The target is the YbaK/aminoacyl-tRNA synthetase-associated domain-containing protein from Microgenomates group.

Target sequence: MMKNVLDLLDSLDVKYVKHDHPAVFTCDEADKYWVNTQAAHTKNLFLKAEKPPHKYFLYILECKKRADLKQLAMNLGTDRLTFGKENELKQILGLTPGSVSPFGLINDKDHQVTVLIDHELSTMNYLLFHPNTNTATLEISRAGFDLFLNHTGHLAHPV

Starting binder sequence: QPLPPFVFSEEEKEEIRARIRRKVRRFIRRMRAAEAGEEVEEEEDEDDDDSAIMSNLMVSEEDLEDAAIDAYEWREEERRRRR

Folding the sequences together gives this model.
């Protein structure tokens, strides 16, 4: 839930700006709320490698960039990447459709998810994420985001 | 040596894209109605690949369309391998 995300960030002294807005369901829809900012508007793809045992990924990239999953799979040396299913999203990240975000990584206690960050984002000072809800967006420094990932036991791998 | 990857024609891809766009917009309409407190009858297409695509909505529509094409191509490859 969003309150648990905000409480965790507060306990880690991670600063953020919270923006409330009507519910949004796609990146294209959300873009209309983000003008005059230097923060990167991210999208988050929950992916799996098709062949069992499935490897899982959370791929973070800028909303306007088209995801090329075939190229990503080649670069990673994995088999074909597809979206993780709803039951996998719930079981691994504790998230529901429309709320995929890296803050669900607090629920990945077995560290099944490898976090990938698009190289074009790796130098951005501020990022926008949904805090496990589609009615709010958090603006967080990249350093603050890295502190959160360290707390969950994950590392963002540039791709 | 294994069979080459199956690839839909551009016309077939466009048909798939149009179908996925309609499903996404219908799914979003149902989610909005549910959030407004309206009773919404569940009339879901239980295609497993479509369900996975809908679970990742906070992306662009193009990402969802691309993912569907990839999933359907892989599914067709598996079907042909069994024959």
């Amino acid at each position: 839930m969003m309150k648990n995300v905000l409480d965790l960030l507060d306990s880690l002294d991670v600063k953020y700006v919270k923006h409330d807005h009507p519910a949004v369901f796609t990146c294209d829809e959300a873009d209309k709320y983000w003008v005059n900012t230097q923060a990167a508007h991210t999208k988050n793809l929950f992916l799996k490698a098709e062949k069992p045992p499935h490897k899982y990924f959370l791929y973070i990239l800028e909303c306007k960039k088209r995801a090329d999953l075939k190229q990503l799979a080649m670069n990673l040396g994995t088999d074909r990447l597809t979206f993780g299913k709803e039951n996998e999203l719930k079981q691994i990240l504790g998230l529901t459709p429309g709320s995929v975000s890296p803050f669900g990584l607090i629920n990945d206690k077995d560290h099944q998810v490898t976090v990938l960050i698009d190289h074009e984002l790796s130098t951005m000072n501020y990022l926008l994420f949904h805090p496990n809800t589609n009615t709010a967006t958090l603006e967080i420094s990249r350093a603050g985001f890295d502190l959160f990932l360290n707390h969950t036991g994950h590392l963002a791998h540039p791709v | 040596q294994p069979l080459p990857p199956f690839v839909f024609s551009e016309e077939e891809k466009e048909e798939i894209r149009a179908r996925i766009r309609r499903k996404v917009r219908r799914f979003i309409r149902r989610m909005r109605a549910a959030e407004a407190g309206e009773e919404v009858e569940e009339e879901e297409d239980e295609d497993d690949d479509d369900s996975a695509i809908m679970s990742n909505l906070m992306v662009s529509e193009e990402d969802l369309e691309d993912a569907a094409i990839d999933a359907y191509e892989w599914r067709e490859e598996e079907r042909r391998r069994r024959r």

All structures and binding outcomes described here are computed from models, and none has been tested by experiment.

The first step makes two swaps in the starting binder, the first parent: R to E at position 32 and E to K at position 62. In helix 1, R32 lies against the target's F25 and forms a salt bridge with its E29; in helix 3, E62 rests on the target's R66. In the R32E, E62K variant, the binder's hold on the target is predicted to be weaker. E32 still contacts F25 but loses the salt bridge, and K62 finds no lasting contact. Each swap probably sets like charges near each other, E32 by E29 and K62 by R66, though the two effects cannot be separated. The parent stays as it was.

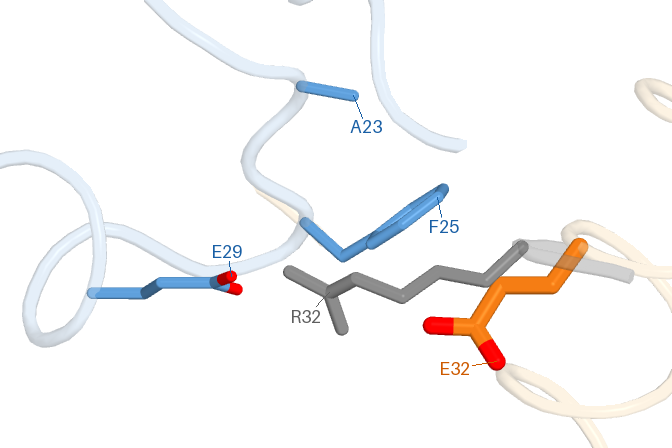
Close-up of R32E with target residues A23, F25 and E29; the old side chain is gray, the new one orange and the target blue. In every panel, a dashed line is a polar contact in that particular model; the text goes by what most predictions agree on, which may be fewer bonds.

The next step is a single swap, E to Y at position 61, at the start of helix 3. E61 makes a hydrogen bond through its own backbone to the target's D28. Binding-wise, the E61Y variant is predicted to be improved. Y61 now lies against the target's T26, and the neighboring L57 gains contact with F25, while M58 gives up T26 and N134. The likely reason is that a neutral aromatic ring suits this spot beside acidic D28 better than another acid does. E61Y is carried forward into the new parent.

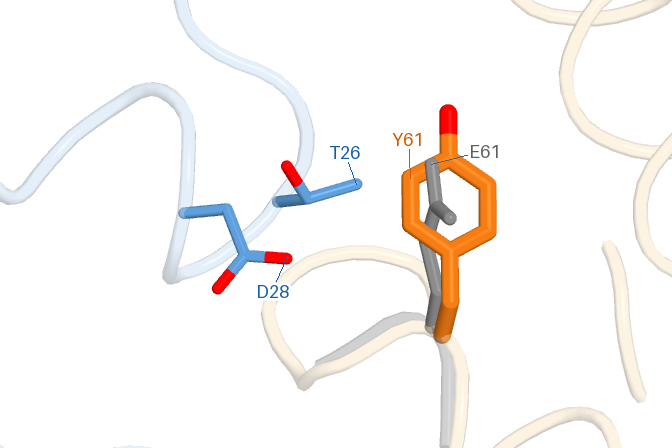
Close-up of E61Y with target residues T26 and D28.

Two swaps follow: M to G at position 58, in the loop before helix 3, and W to H at position 74, in helix 3. M58 covers the target's V24, F25, G98 and H130 and shares a backbone-to-backbone hydrogen bond with F25; W74 sits against E50 and R80. The M58G, W74H variant shows better predicted binding. G58 loses the side-chain contacts but pairs through its backbone with both F25 and C27. H74 keeps its two neighbors and adds a hydrogen bond to E50, which may offset the loss of the salt bridge between the binder's E73 and the target's K70. Which swap helps more is unresolved, and both enter the parent.

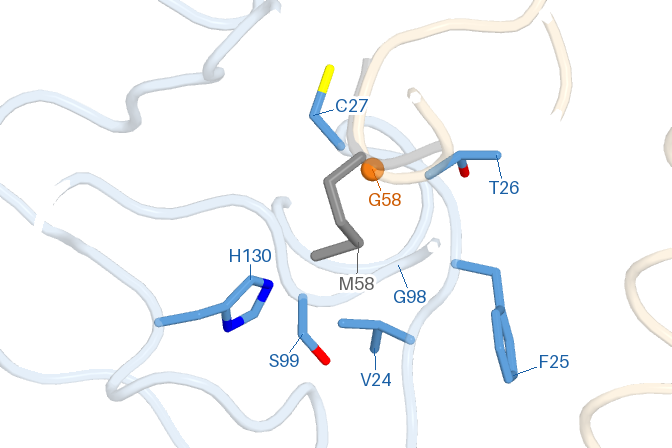
Close-up of M58G with target residues V24, F25, T26, C27, G98, S99 and H130.

Next comes L to V at position 57, in the same loop. L57 contacts the target's F25 and P97 and pairs with G98 backbone to backbone. After L57V, the binder is predicted to bind about as before. V57 makes only light contact with F25, T26, P97 and G98, but elsewhere S60 gains a hydrogen bond to the target's K43 and L64 reaches F83, while S55 loses K85 and N56 loses F46. Valine is smaller but still hydrophobic, so the modest change is plausible. The swap is not carried forward, and L57 remains in the parent.

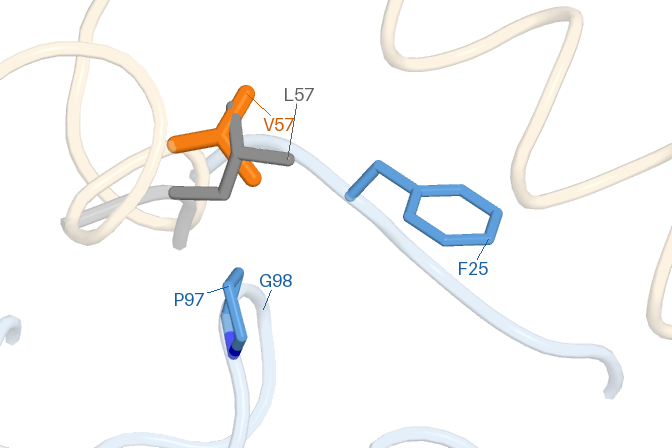
Close-up of L57V with target residues F25, P97 and G98.

This step combines N to Q at position 56, V to S at 59 and S to T at 60. N56, in helix 2, hydrogen-bonds through its side chain to the backbone of the target's F46 and also touches F83. V59 pairs with C27 through the backbone and covers K43 and L45; S60 only grazes C27, D28 and K43. Provided N56Q, V59S and S60T are present, the binder's hold on the target is expected to stay level. Q56 keeps the hydrogen bond and adds L45, S59 keeps only the backbone pairing, and T60 settles on D28. Glutamine carries the same amide group as asparagine, which probably explains why that contact survives. None of the three is carried forward.

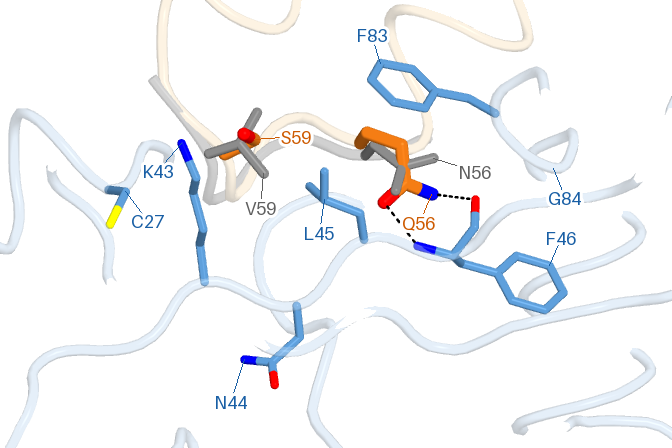
Close-up of N56Q and V59S with target residues C27, K43, N44, L45, F46, F83 and G84.

The next three swaps are E to Q at position 35, L to V at 57 and V to S at 59. E35, in helix 1, lightly touches the target's A23, F25 and N134; L57 and V59 have the contacts already described. E35Q, L57V and V59S, when placed in the parent, are predicted to shift binding to the target favorably. Q35 forms a hydrogen bond to N134, V57 keeps P97 but gives up F25 and G98, and S59 retains its backbone pairing with C27. Because L57V alone changes little, the new polar contact at position 35 is a reasonable candidate for the gain, though the trio is never split. All three join the parent.

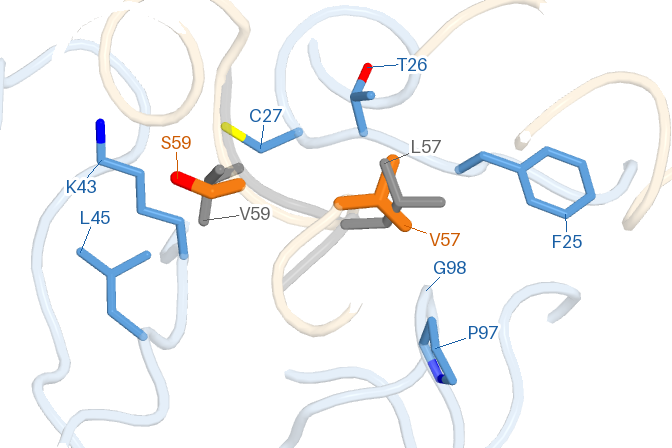
Close-up of V59S and L57V with target residues F25, T26, C27, K43, L45, P97 and G98.

Here G58 becomes V and L64 becomes Y. G58 pairs by backbone with the target's F25 and C27, and L64, in helix 3, lies on F83. In the G58V, L64Y variant, the binder's hold on the target is predicted to be far weaker. V58 contacts G98 but loses both backbone pairings, S59 loses its own with C27, and the salt bridge between the binder's D48 and the target's K85 disappears. Y64 still meets F83. The added bulk at position 58 may push the loop out of place, but L64Y is not tested apart from it. The parent is unchanged.

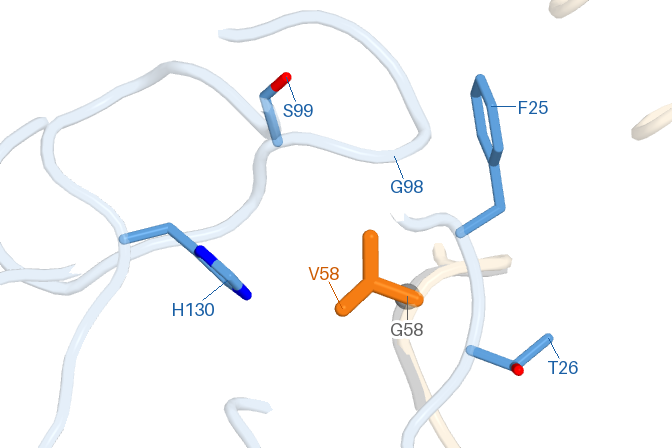
Close-up of G58V with target residues F25, T26, G98, S99 and H130.

Four swaps come next: I to A at position 28, Q to L at 35, V to D at 57 and A to S at 67. I28 lies on the target's F25, Q35 hydrogen-bonds to N134, V57 touches P97 and A67 touches F83. Binding-wise, the I28A, Q35L, V57D, A67S variant is predicted to be severely impaired. The whole binder shifts on the target. A28 and S67 keep their neighbors, L35 moves to T135, and D57 gains a hydrogen bond to H130 and a backbone pairing with T26. Leucine cannot replace glutamine's hydrogen bond, which may contribute, but the damage cannot be assigned to one swap. None is kept.

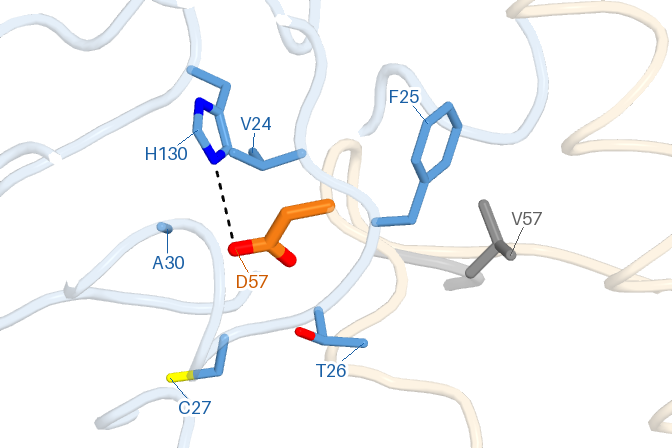
Close-up of V57D, with the old binder laid onto the new pose and target residues V24, F25, T26, C27, A30 and H130.

The next step changes helix 2 at three places: D to L at position 48, A to V at 52 and S to D at 55. D48 forms a salt bridge with the target's K85, A52 touches F83 and K85, and S55 hydrogen-bonds through its side chain to the backbone of G84 while resting on K85 and E86. The D48L, A52V, S55D variant shows much poorer predicted binding. L48 and V52 have no lasting contact, and D55 only skims G84, L89 and P97. A likely factor is charge: L48 cannot pair with K85, and D55 brings a negative group toward E86. The parent stays.

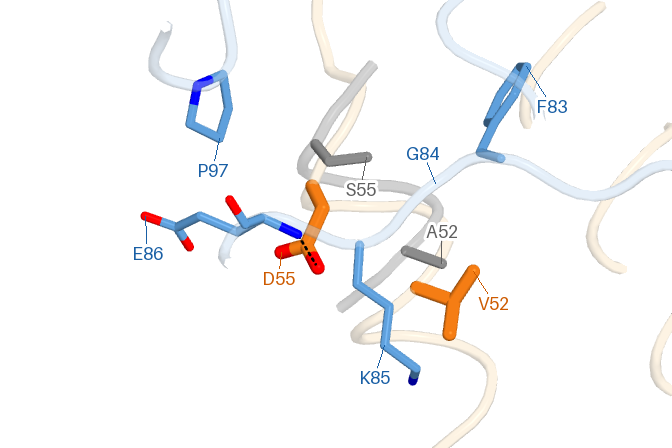
Close-up of S55D and A52V with target residues F83, G84, K85, E86 and P97.

Now M31 becomes Q, N56 becomes Q, S59 becomes I and S60 becomes T. M31, in helix 1, covers the target's F25 and P97; N56 holds the backbone of F46; S59 pairs by backbone with C27; S60 hydrogen-bonds to K43. After M31Q, N56Q, S59I and S60T, the binder is predicted to hold the target more loosely. Q31 only brushes P97, while Q56 keeps its contacts. I59 gains K43, L45 and F83 but loses the pairing with C27, and T60 loses its hydrogen bond. Polar glutamine probably suits the greasy F25 and P97 less well than methionine does, though the other swaps may matter too. Nothing is carried forward.

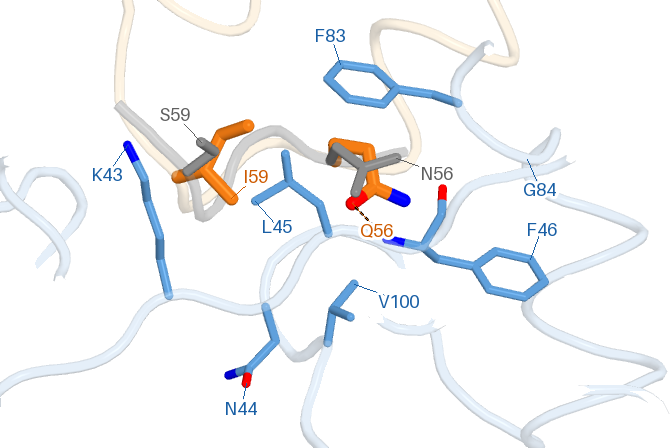
Close-up of N56Q and S59I with target residues K43, N44, L45, F46, F83, G84 and V100.

A lone swap follows, S to W at position 55, where the serine holds the backbone of the target's G84 and touches K85 and E86. Provided S55W is present, the binder's hold on the target is predicted to loosen greatly. W55 instead hydrogen-bonds to the backbone of F25 and pairs with G98, while D48 loses K85, A52 loses F83 and N56 loses its hydrogen bond to F46. The large ring probably does not fit where the small serine sits. S55 stays in the parent.

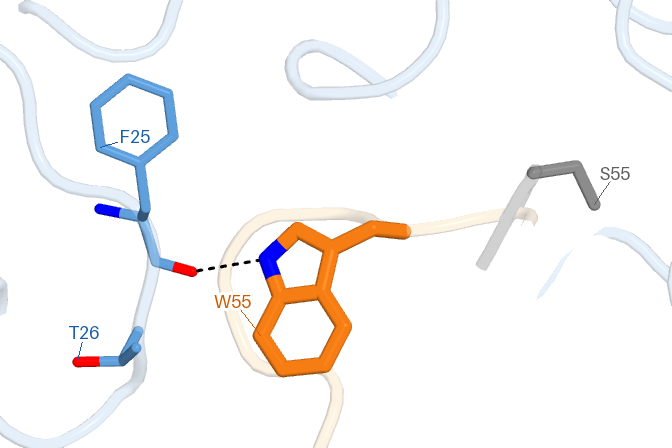
Close-up of S55W, with the old binder laid onto the new pose and target residues F25 and T26.

The next pair is M to W at position 31 and V to E at position 57. M31 covers the target's F25 and P97, and V57 also touches P97. M31W and V57E, when placed in the parent, are predicted to shift binding to the target strongly in the unfavorable direction. W31 contacts A23, F25 and N134, and E57 hydrogen-bonds to H130, but neither keeps P97, and Q35 loses N134. A charged side chain at position 57 is probably a poor substitute for a hydrophobic one beside proline, though W31 may share the blame. Both swaps are dropped.

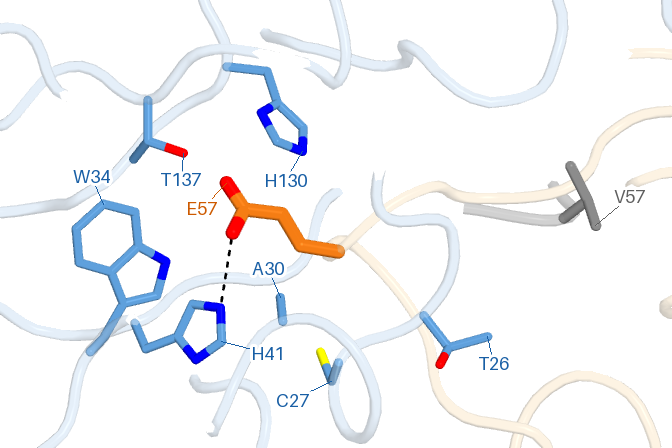
Close-up of V57E, with the old binder laid onto the new pose and target residues T26, C27, A30, W34, H41, H130 and T137.

This step brings E to L at position 46, S to E at 51, N to Q at 56 and S to T at 60. E46 and S51 have no lasting contact with the target; N56 holds the backbone of F46 and touches F83, and S60 hydrogen-bonds to K43. In the E46L, S51E, N56Q, S60T variant, the binder's hold on the target is predicted to be stronger. L46 and E51 still touch nothing, Q56 keeps every contact of N56, and T60 trades K43 for C27 and D28. Meanwhile E62 gains a salt bridge with the target's R66, a pairing of opposite charges that may help. The contacts do not otherwise explain the gain. All four swaps enter the parent.

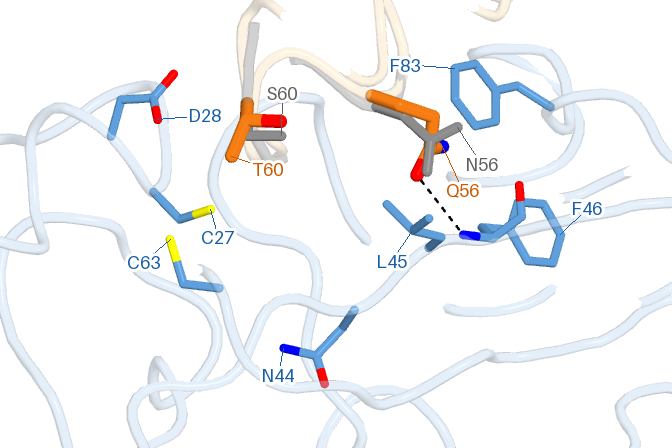
Close-up of N56Q and S60T with target residues C27, D28, N44, L45, F46, C63 and F83.

Next, I53 becomes V, Q56 becomes Y, T60 becomes H and E62 becomes Q. I53 lightly touches the target's F83, Q56 holds the backbone of F46, T60 rests on C27 and D28, and E62 bridges to R66. Binding-wise, the I53V, Q56Y, T60H, E62Q variant is predicted to be badly impaired. Y56 actually gains contacts, including the backbone of G84, so its own contacts do not explain the loss. V53 touches nothing, H60 only grazes K43 and C63, and Q62 stays near R66 without the salt bridge, as expected of a neutral side chain. The parent remains.

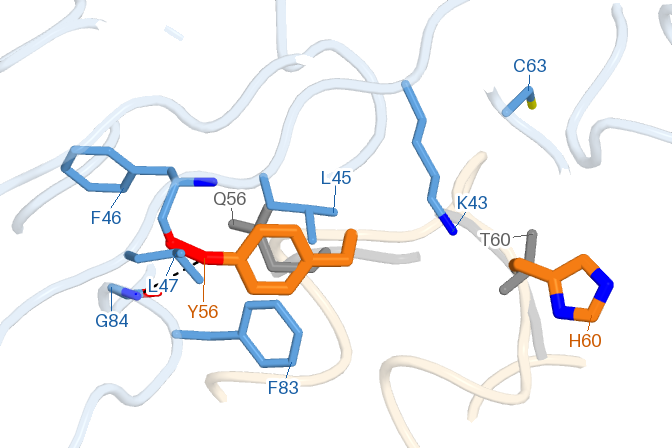
Close-up of Q56Y and T60H with target residues K43, L45, F46, L47, C63, F83 and G84.

Another step swaps R to M at position 32, Q to W at 35, A to M at 52 and G to Y at 58. R32 bridges to the target's E29 and covers F25, Q35 hydrogen-bonds to N134, A52 touches F83, and G58 pairs with F25 and C27. The R32M, Q35W, A52M, G58Y variant shows poorer predicted binding. M32 keeps only F25, W35 moves to A23, M52 adds K85, and Y58 touches five target residues but loses both backbone pairings. Uncharged methionine cannot replace the salt bridge to E29, a likely part of the loss. No swap is kept.

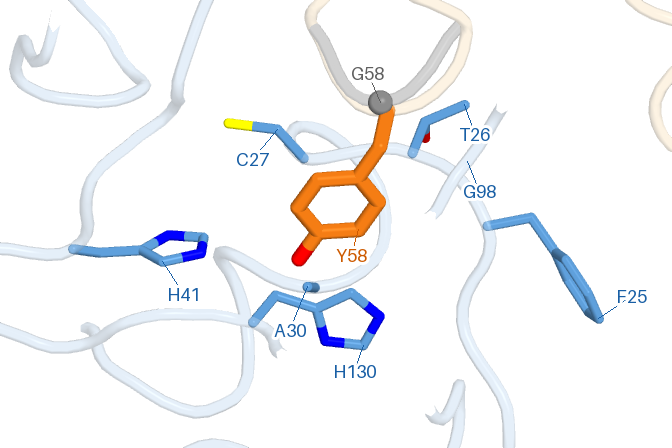
Close-up of G58Y with target residues F25, T26, C27, A30, H41, G98 and H130.

The best design overall is therefore the parent formed by E46L, S51E, N56Q and S60T on top of the earlier accepted swaps, and it is predicted to bind far better than the starting binder.

Final binder sequence: QPLPPFVFSEEEKEEIRARIRRKVRRFIRRMRAAQAGEEVEEEEDLDDDDEAIMSQVGSTYEDLEDAAIDAYEHREEERRRRR

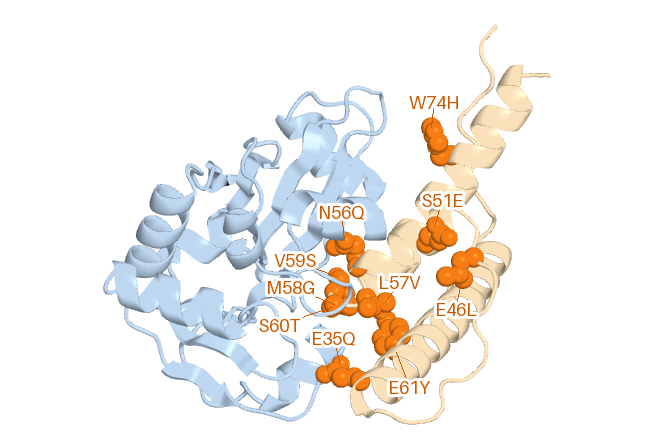
The whole final complex, with the target pale blue, the binder pale orange and the side chains that differ from the start shown as orange spheres.

The predictions favor a binder that meets this target with a hydrophobic patch framed by well-placed charges. Around the target's F25 and P97, I28, M31 and V57 supply the greasy contact; polar or charged replacements appear only in variants predicted to be weaker, always alongside other swaps. R32 suits E29, and E62 suits R66. D48 does the same for K85, a bridge missing from several of the weaker models. D63, D66 and D70 match the target's basic K43, R66, K70 and R80, but are never varied.

Position 55 wants a small side chain that can hold the backbone of G84, and the lone tryptophan swap makes this the clearest warning. Position 58 seems to want glycine, since V and Y lose its backbone pairings, though both are tried only in company. Position 56 accepts either amide, N or Q, for the backbone of F46. Glutamine at 35 can reach N134, tyrosine at 61 is supported by a swap made alone, and histidine at 74 can reach E50. What to avoid is bulk at 55 and probably at 58, like charges facing E29 or R66, and acids at 57.